Tuning an antibody against a bacterial HsdR domain

The starting design was an antibody Fv that sat across a helix and the neighbouring strands of its target, a bacterial type I restriction enzyme HsdR N-terminal domain-containing protein. The structures and binding outcomes here all came from prediction, and none was measured.

Target: MIEIVEKDTIFYENITRGIENNLISFSEDGNRIVYNCSRNYSTSFKNPEEKVRASYFVELVLDYLYPKEKIDIEVKVERRTPDDRADIVVYEDEKLKSPFLVVETKKMNFRF

Starting Fv: VH: EVQLVESGGGLVQPGGSLRLSCAASGFTSSLGAMHWVRQAPGKGLEWVAKIYIFNGRTYYADSVKGRFTISADTSKNTAYLQMNSLRAEDTAVYYCSRETNENFNSLFAYWGQGTLVTVSS VL: DIQMTQSPSSLSASVGDRVTITCRASQDIKNYLAWYQQKPGKAPKLLIYSASTLQSGVPSRFSGSRSGTDFTLTISSLQPEDFATYYCQQQYVGRVYTFGQGTKVEIK

A model of the two together, with the target as the first chain:
């Protein structure tokens, strides 16, 4: 009960910070998100996994101080498992060739 | 179709209080913000206050800090402006506006018609 | 707070004239600037956001531009319905908003 409320609070704080720092933006109906990362990546904002990813992206930039220009989202990973995708990849530079950090998010229950 | 309707304006003496309401309809997302913007007779626009609908975070112009409180009741789709310690310079038409954030831009595309507050002895 | 200095405070023009209105920000606000039109007794109407992007339904004779901290609204060929007061508004970082003092465009 308290844990659920705290997760919702952290998420809303990250959405606010993301908007105010121009890291994320939403369609008027709130059903789509745009990430201002190394590219403008747009996707549906209807599922809980995307809410978690948005929150983590904001933290990576604002709390961990990774430059947004070195971050890409929904990245196809060249591994033995076909169709693997990394949720967020932080690269060593803006050329996006040398991954430094890979983040995989988990589904979380968020209230809107 | 989006609508914003202000109410609660009127005549009040200096030092008095008044509560404005902004009833909103036609919005499908809580990810926006509500604003109050005022305009004194014959003068320009002055931003007054902002509230994020989804978490209640607020911001105020220096001219009203400590005297005005913006709030929202999401169950009624209504924002409020509680105005205390009113002064003659608070006389204005008060507009509410709904801000949407699209493609990293604040769009004040939706405005009410305004409600007049007159502060006079 | 970020201050917006708008000029001129008023101007007179004829239908068909090219009109320019300028706002200067007291600090760098990137492209976070909007322009509004207001007619007497009416709420403001959004014309331009992000310094240069036209709002849906706004005629193409309106345009906006930025040079550093200087922003310009241009009406390429003034129409009778364009006689109004125009305001700029800074929207930097989404916390505090400041309008210019307005420019009244009057018929000559």
């Amino acid at each position: 009960m308290i844990e659920i409320v705290e997760k919702d609070t952290i998420f809303y704080e990250n959405i606010t910070r993301g908007i105010e720092n121009n890291l994320i933006s939403f369609s008027e109906d709130g059903n789509r998100i745009v990430y201002n990362c190394s590219r403008n990546y747009s996707t549906s904002f209807k599922n809980p996994e995307e809410k978690v990813r948005a929150s983590y992206f904001v933290e990576l930039v604002l709390d961990y101080l990774y430059p947004k220009e070195k971050i890409d989202i929904e990245v196809k990973v060249e591994r033995r498992t076909p169709d693997d995708r990394a949720d967020i990849v932080v690269y060593e530079d803006e050329k996006l060739k040398s991954p430094f950090l890979v983040v995989e998010t988990k589904k979380m229950n968020f209230r809107f | 179709e989006v609508q914003l309707v202000e109410s609660g304006g009127g005549l009040v003496q200096p030092g008095g209080s008044l509560r404005l309401s902004c009833a909103a309809s036609g919005f499908t997302s809580s990810l926006g913000a509500m604003h109050w913007v005022r305009q004194a007779p014959g003068k320009g626009l002055e931003w007054v206050a902002k509230i994020y609908i989804f978490n209640g975070r607020t911001y105020y112009a220096d001219s009203v800090k400590g005297r005005f409180t913006i709030s929202a009741d999401t169950s009624k789709n209504t924002a409020y402006l509680q105005m205390n310690s009113l002064r003659a310079e608070d006389t204005a038409v008060y507009y509410c506006s709904r801000e949407t954030n699209e493609n990293f831009n604040s769009l004040f595309a939706y405005w009410g018609q305004g409600t007049l507050v007159t502060v006079s002895s | 707070d970020i201050q917006m200095t708008q000029s001129p405070s008023s101007l007179s023009a004829s239908v068909g004239d090219r009109v320019t209105i300028t706002c200067r920000a007291s600090q760098d606000i990137k492209n976070y600037l909007a322009w509004y039109q207001q007619k007497p007794g009416k709420a403001p109407k959004l014309l331009i956001y992000s310094a240069s992007t036209l709002q849906s339904g706004v005629p193409s004779r309106f345009s906006g531009s930025r040079s550093g901290t200087d922003f310009t609204l241009t009406i390429s060929s003034l129409q009778p319905e364009d006689f109004a007061t125009y305001y700029c508004q800074q929207q930097y970082v989404g916390r505090v908003y400041t309008f210019g003092q307005g420019t009244k465009v009057e018929i000559k």

Numbering runs sequentially along each chain. Antibody residues carry VH or VL, and the rest belong to the target. In CDR-H2, VH Y52, F54, N55, R57 and Y59 lined the helix from Y12 to E20. CDR-H3 lay along the I24–F26 strand and reached loop residue E28. CDR-H1 met F26 and D29, while VL Y32 hydrogen-bonded to N22.

The first candidate was VH S29→W/Y52→F/F104→M. The serine had touched D29, the tyrosine had met T16 and hydrogen-bonded to E20, and the phenylalanine had covered N22–S25, V34 and N36. The modelled interaction became much weaker, with no reliable placement of the antibody. Added bulk, a missing hydroxyl or the lost ring could each have been responsible.

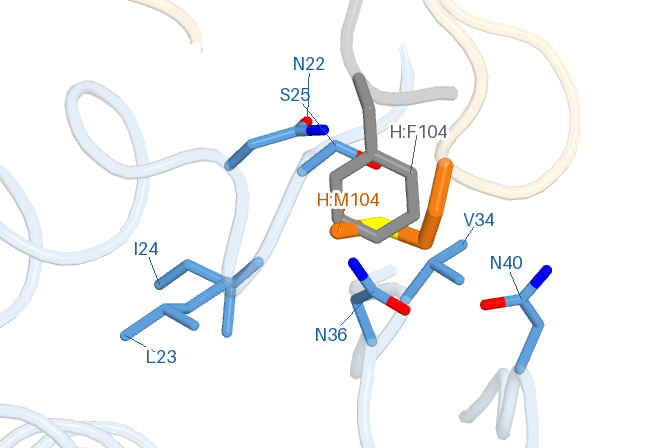
VH F104→M beside target N22–S25, V34 and N36, with the old side chain gray, the new one orange and the target blue. Dashes in these pictures mark polar contacts in a single prediction; only those that persist from model to model count as bonds in the text.

VH F54→Y added a hydroxyl to a ring that rested against Y12, I15 and T16. It made a far poorer predicted binder, one that found no convincing pose. The contacts left the size of the drop unexplained.

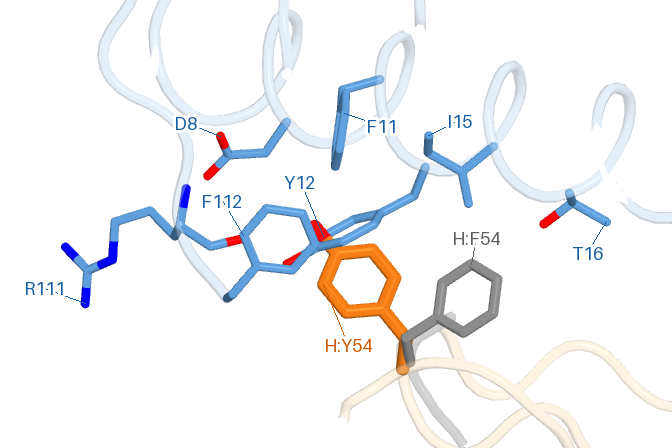
VH F54→Y laid onto the earlier design's pose, near target Y12, I15 and T16.

VH A109→K altered a CDR-H3 position with no consistent hold on the target. The modelled interaction got stronger, and this candidate became the current lead. The lysine formed a salt bridge with E28. Since the acidic VH E102 also lay close to E28, a positive charge probably eased repulsion as well.

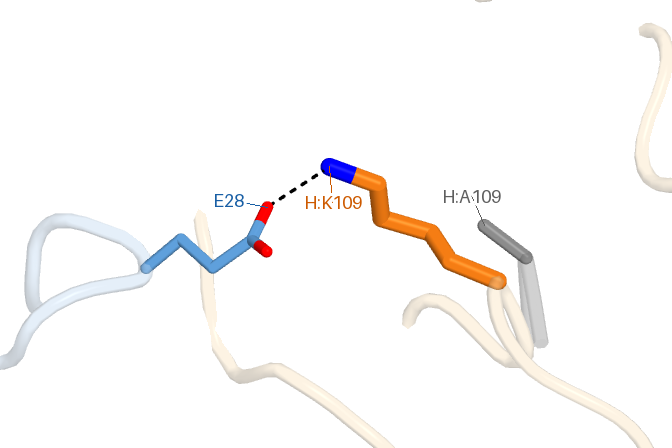
VH A109→K with target E28.

VH S29→N enlarged the CDR-H1 residue next to D29. This substitution was expected to hurt. The asparagine hydrogen-bonded to the E28 backbone and met D29 and G30, but VH E102 lost touch with S27. The new bond may not have repaid that adjustment.

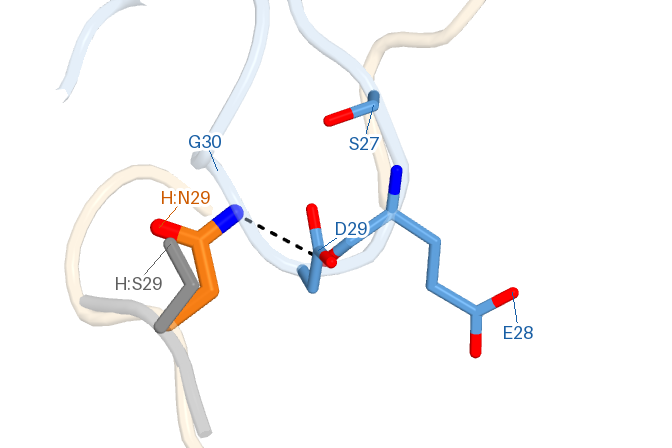
VH S29→N beside target S27–G30.

VH F104→G removed the ring spread over N22–S25, V34 and N36. Predicted binding fell sharply, and no dependable pose remained. Glycine presumably left that surface uncovered and loosened CDR-H3.

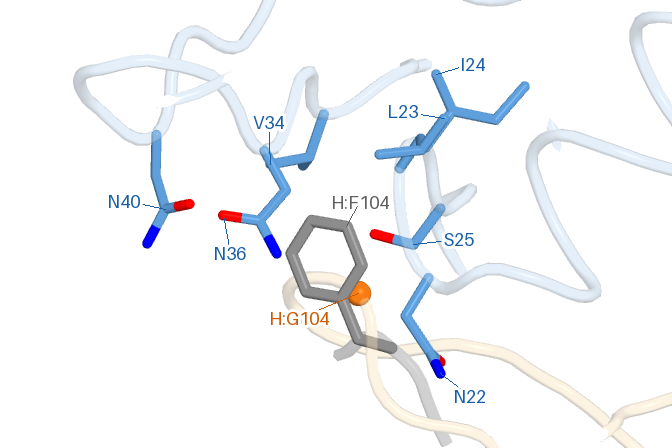
VH F104→G facing target N22–S25, V34 and N36.

Next came VH S29→N/N101→Q. The serine had bordered D29, while the asparagine had met I19 and S25 and paired its backbone with F26. The result was a poorer predicted binder. VH N29 repeated its earlier contacts, and VH Q101 hydrogen-bonded to S25 without keeping the I19 contact or F26 pairing. VH S29→N had lowered the prediction alone, so the glutamine's share was unclear.

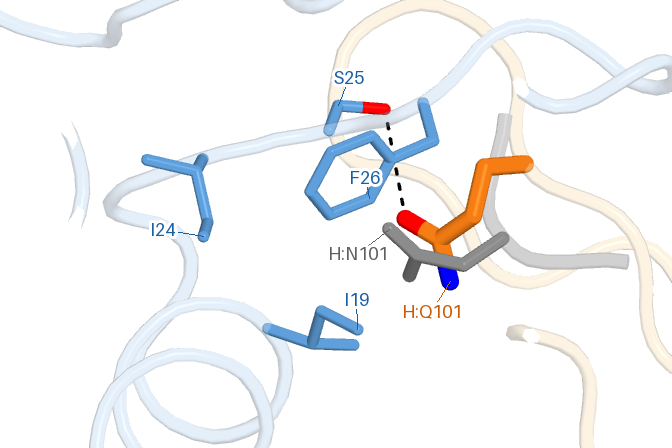
VH N101→Q near target I19 and I24–F26.

VH S29→N/T100→H changed the neighbours of D29 and E28, respectively. The modelled interaction weakened. Histidine kept the E28 contact and VH N29 again reached the E28 backbone, but VH N101 lost its pairing with F26, suggesting a small shift in CDR-H3.

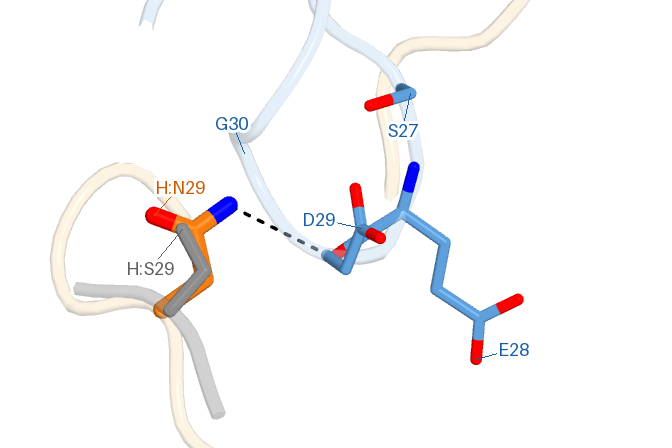
VH S29→N alongside target E28, D29 and G30.

VH F104→N put a small amide in place of the ring covering I24, V34 and their neighbours. It was expected to hurt badly, and the antibody could not be placed with confidence. A short polar side chain was probably poor cover for this partly hydrophobic patch.

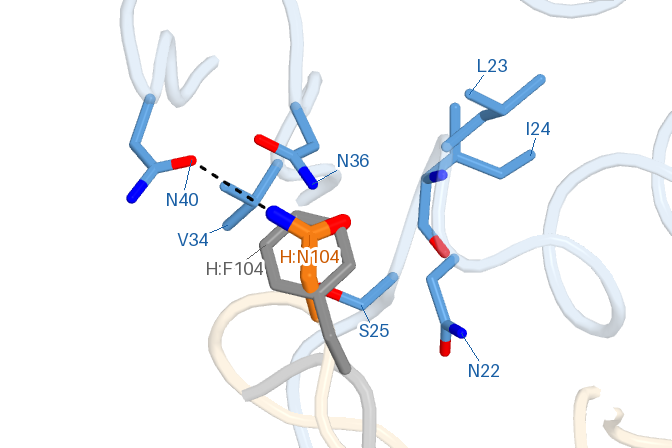
VH F104→N opposite target I24, S25, V34 and N36.

In VH L31→H/N101→T/F104→Y, the original residues had contacted F26 and F45, the I19/S25/F26 site, and the patch around V34, in that order. This was a much poorer predicted binder, with no trustworthy pose. Two hydrophobic contacts had become more polar, though no single substitution could be blamed.

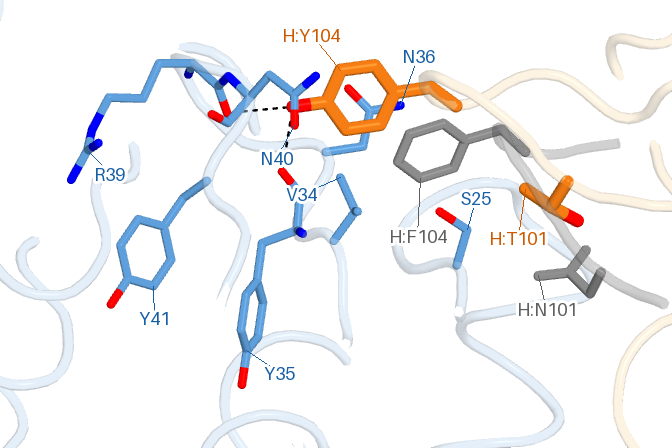
VH F104→Y and N101→T near target S25, V34–N36 and N40.

VH L31→I/N55→R replaced the leucine against F26 and F45 and the asparagine hydrogen-bonded to T16. The modelled interaction got far weaker and the pose became uncertain. Isoleucine's different branching or arginine's size and charge might have been the obstacle.

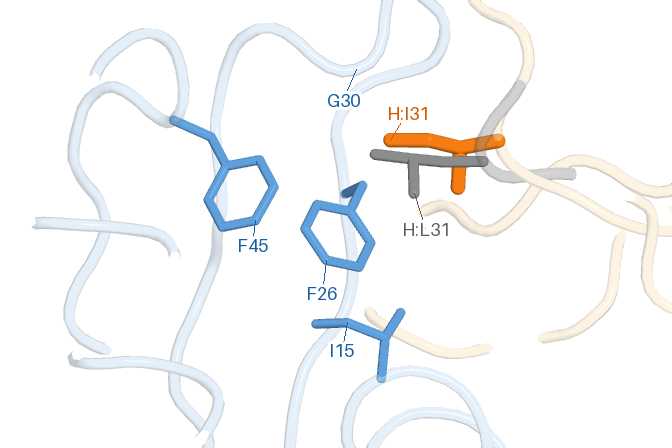
VH L31→I laid onto the earlier design's pose, among target I15, F26 and F45.

VH F54→Y/F104→L changed two rings, one against Y12, I15, T16 and I19, the other over the patch around V34. Predicted binding stayed about level, and the current lead was kept. The tyrosine met Y12 and hydrogen-bonded to T16. The leucine retained I24, S25, V34 and N36, suggesting that a sizeable aliphatic group could do much of the ring's job. Why tyrosine was tolerated here, unlike in the starting design, was not evident.

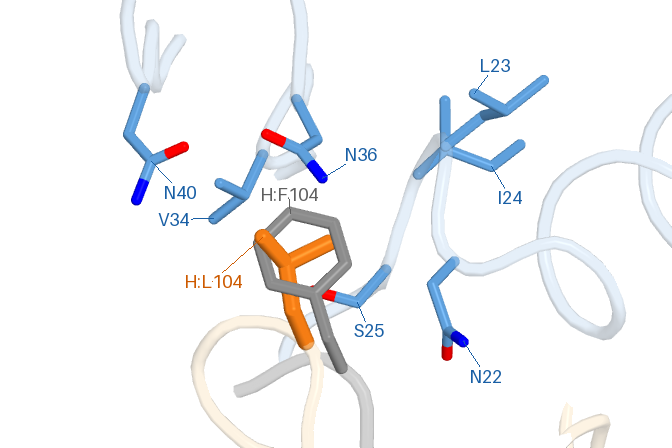
VH F104→L against target I24, S25, V34 and N36.

The next candidate combined VH N101→Q with VL Q91→S/V93→D. The asparagine had contacted I19, S25 and F26. In CDR-L3, the glutamine had no regular partner and the valine only grazed E20. Together they gave a better predicted binder, which became the current lead. VH Q101 kept I19 and S25 and hydrogen-bonded to the F26 backbone, VL S91 made a backbone hydrogen bond to N22, and VL D93 remained peripheral. VH K50 also gained a salt bridge with E20, and VH F104 reached N40. The loops may have seated better as a group, but the credit could not be divided.

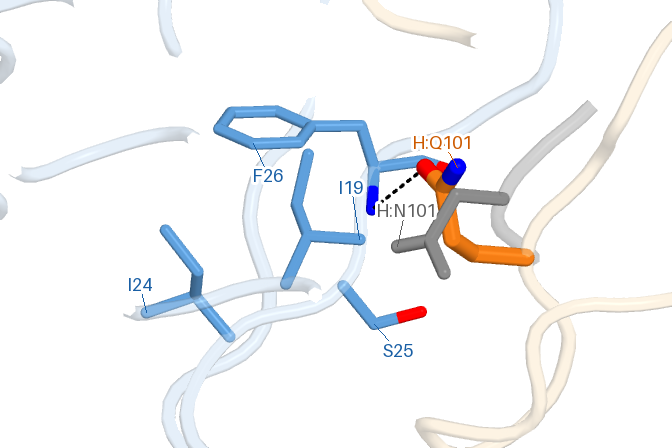
VH N101→Q with target I19, S25 and F26.

VH F54→L/N55→I replaced a ring touching Y12 and T16 and an amide hydrogen-bonded to T16. The pair was expected to help and was carried into the current lead. Leucine stayed on Y12, isoleucine spread across Y12, E13 and T16, and VH L31 reached Y12 too. E20 lost its bonds to VH K50 and Y52 but gained a salt bridge with VH R57, while VL Y92 made a backbone hydrogen bond to N22. Better nonpolar coverage of the helix plausibly outweighed the lost bonds.

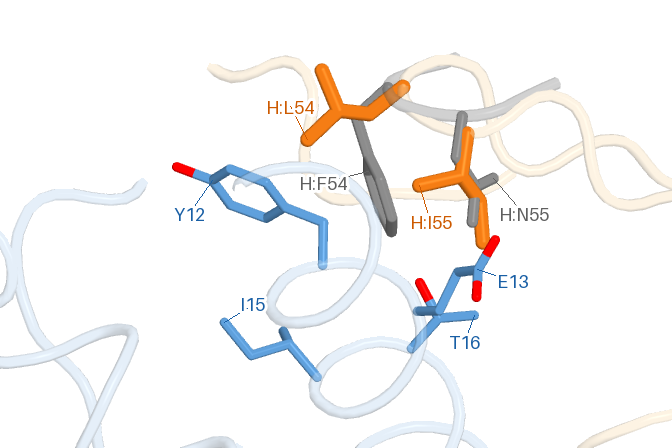
VH N55→I and F54→L along target Y12, E13 and T16.

VH S29→N was then tried on this background, where serine still touched D29. It made little difference to the modelled interaction and was not kept. The asparagine now bonded to the S27 backbone and met G30, and VH T28 bonded to the D29 backbone. This different arrangement may have avoided the earlier penalty.

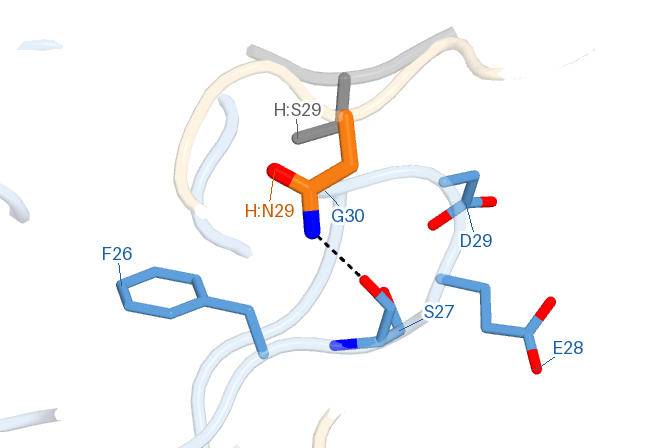
VH S29→N next to target F26–G30.

VL T53→S trimmed a CDR-L2 residue with no lasting target contact. Predicted binding was essentially unchanged, so the current lead stood. Serine likewise stayed out of the interface.

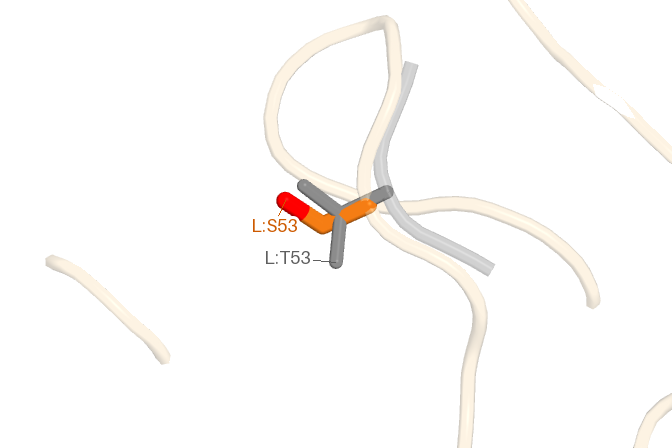
VL T53→S, with no target residue close enough to draw.

VH I53→P changed a CDR-H2 residue that did not regularly meet the target. It was expected neither to help nor to hurt, and was left behind. Proline made no consistent contact either, and the loop apparently accommodated it.

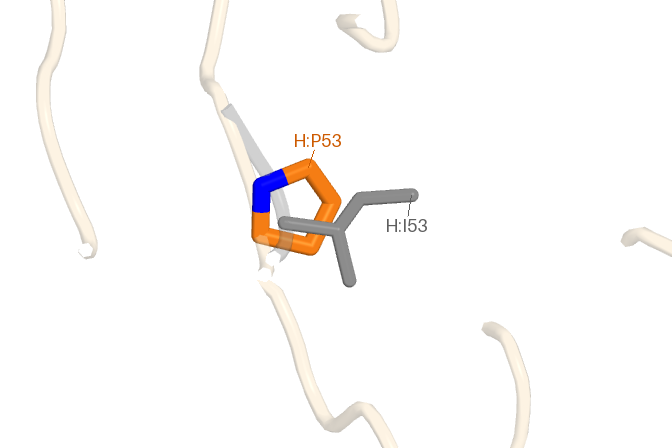
VH I53→P, with no target residue within drawing range.

VH F104→G came with VL S91→Q. The ring had by now covered N22–S25, V34–N36 and N40, whereas the serine only brushed N22. The modelled interaction weakened greatly. Glycine offered just a backbone hydrogen bond to S25, VL Q91 stayed marginal, and VH Q101 lost I19. Given the earlier glycine result, the missing ring was the likelier cause.

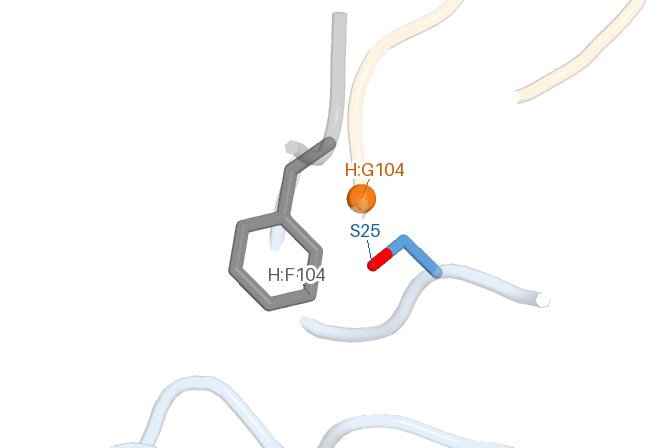
VH F104→G near target S25, with the old binder laid onto the new pose.

The best design overall carried VH F54→L/N55→I/N101→Q/A109→K and VL Q91→S/V93→D. It was a far better predicted binder than the start, although its interface was modelled with only moderate confidence.

Final Fv: VH: EVQLVESGGGLVQPGGSLRLSCAASGFTSSLGAMHWVRQAPGKGLEWVAKIYILIGRTYYADSVKGRFTISADTSKNTAYLQMNSLRAEDTAVYYCSRETQENFNSLFKYWGQGTLVTVSS VL: DIQMTQSPSSLSASVGDRVTITCRASQDIKNYLAWYQQKPGKAPKLLIYSASTLQSGVPSRFSGSRSGTDFTLTISSLQPEDFATYYCQQSYDGRVYTFGQGTKVEIK

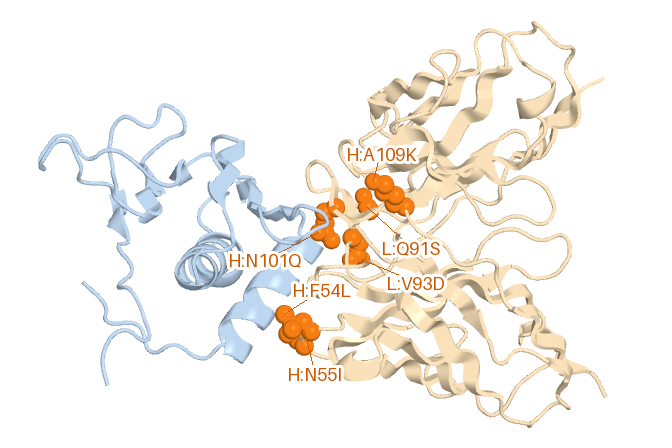
The final complex, with the target pale blue, the binder pale orange and side chains that differ from the start as orange spheres.

Against this target, the predictions favored a large hydrophobic side chain at VH 104, covering I24, S25, V34 and N36. Phenylalanine was the best supported, leucine was tolerated in one combination, and glycine and asparagine were choices to avoid. On the helix around Y12 and T16, they favored the aliphatic pair VH L54/I55, alongside VH L31, which also met F26 and F45.

The acidic residues suited positive and hydrogen-bonding partners: VH K109 and Y110 for E28, and VH R57 and Y59 for E20. VH Q101, beside I19 and S25, was favored as a package with VL S91/D93. Enlarging VH S29 never improved predicted binding, even when it added hydrogen bonds, and the substitutions at VL 53 and VH 53, off the contact surface, brought no predicted gain.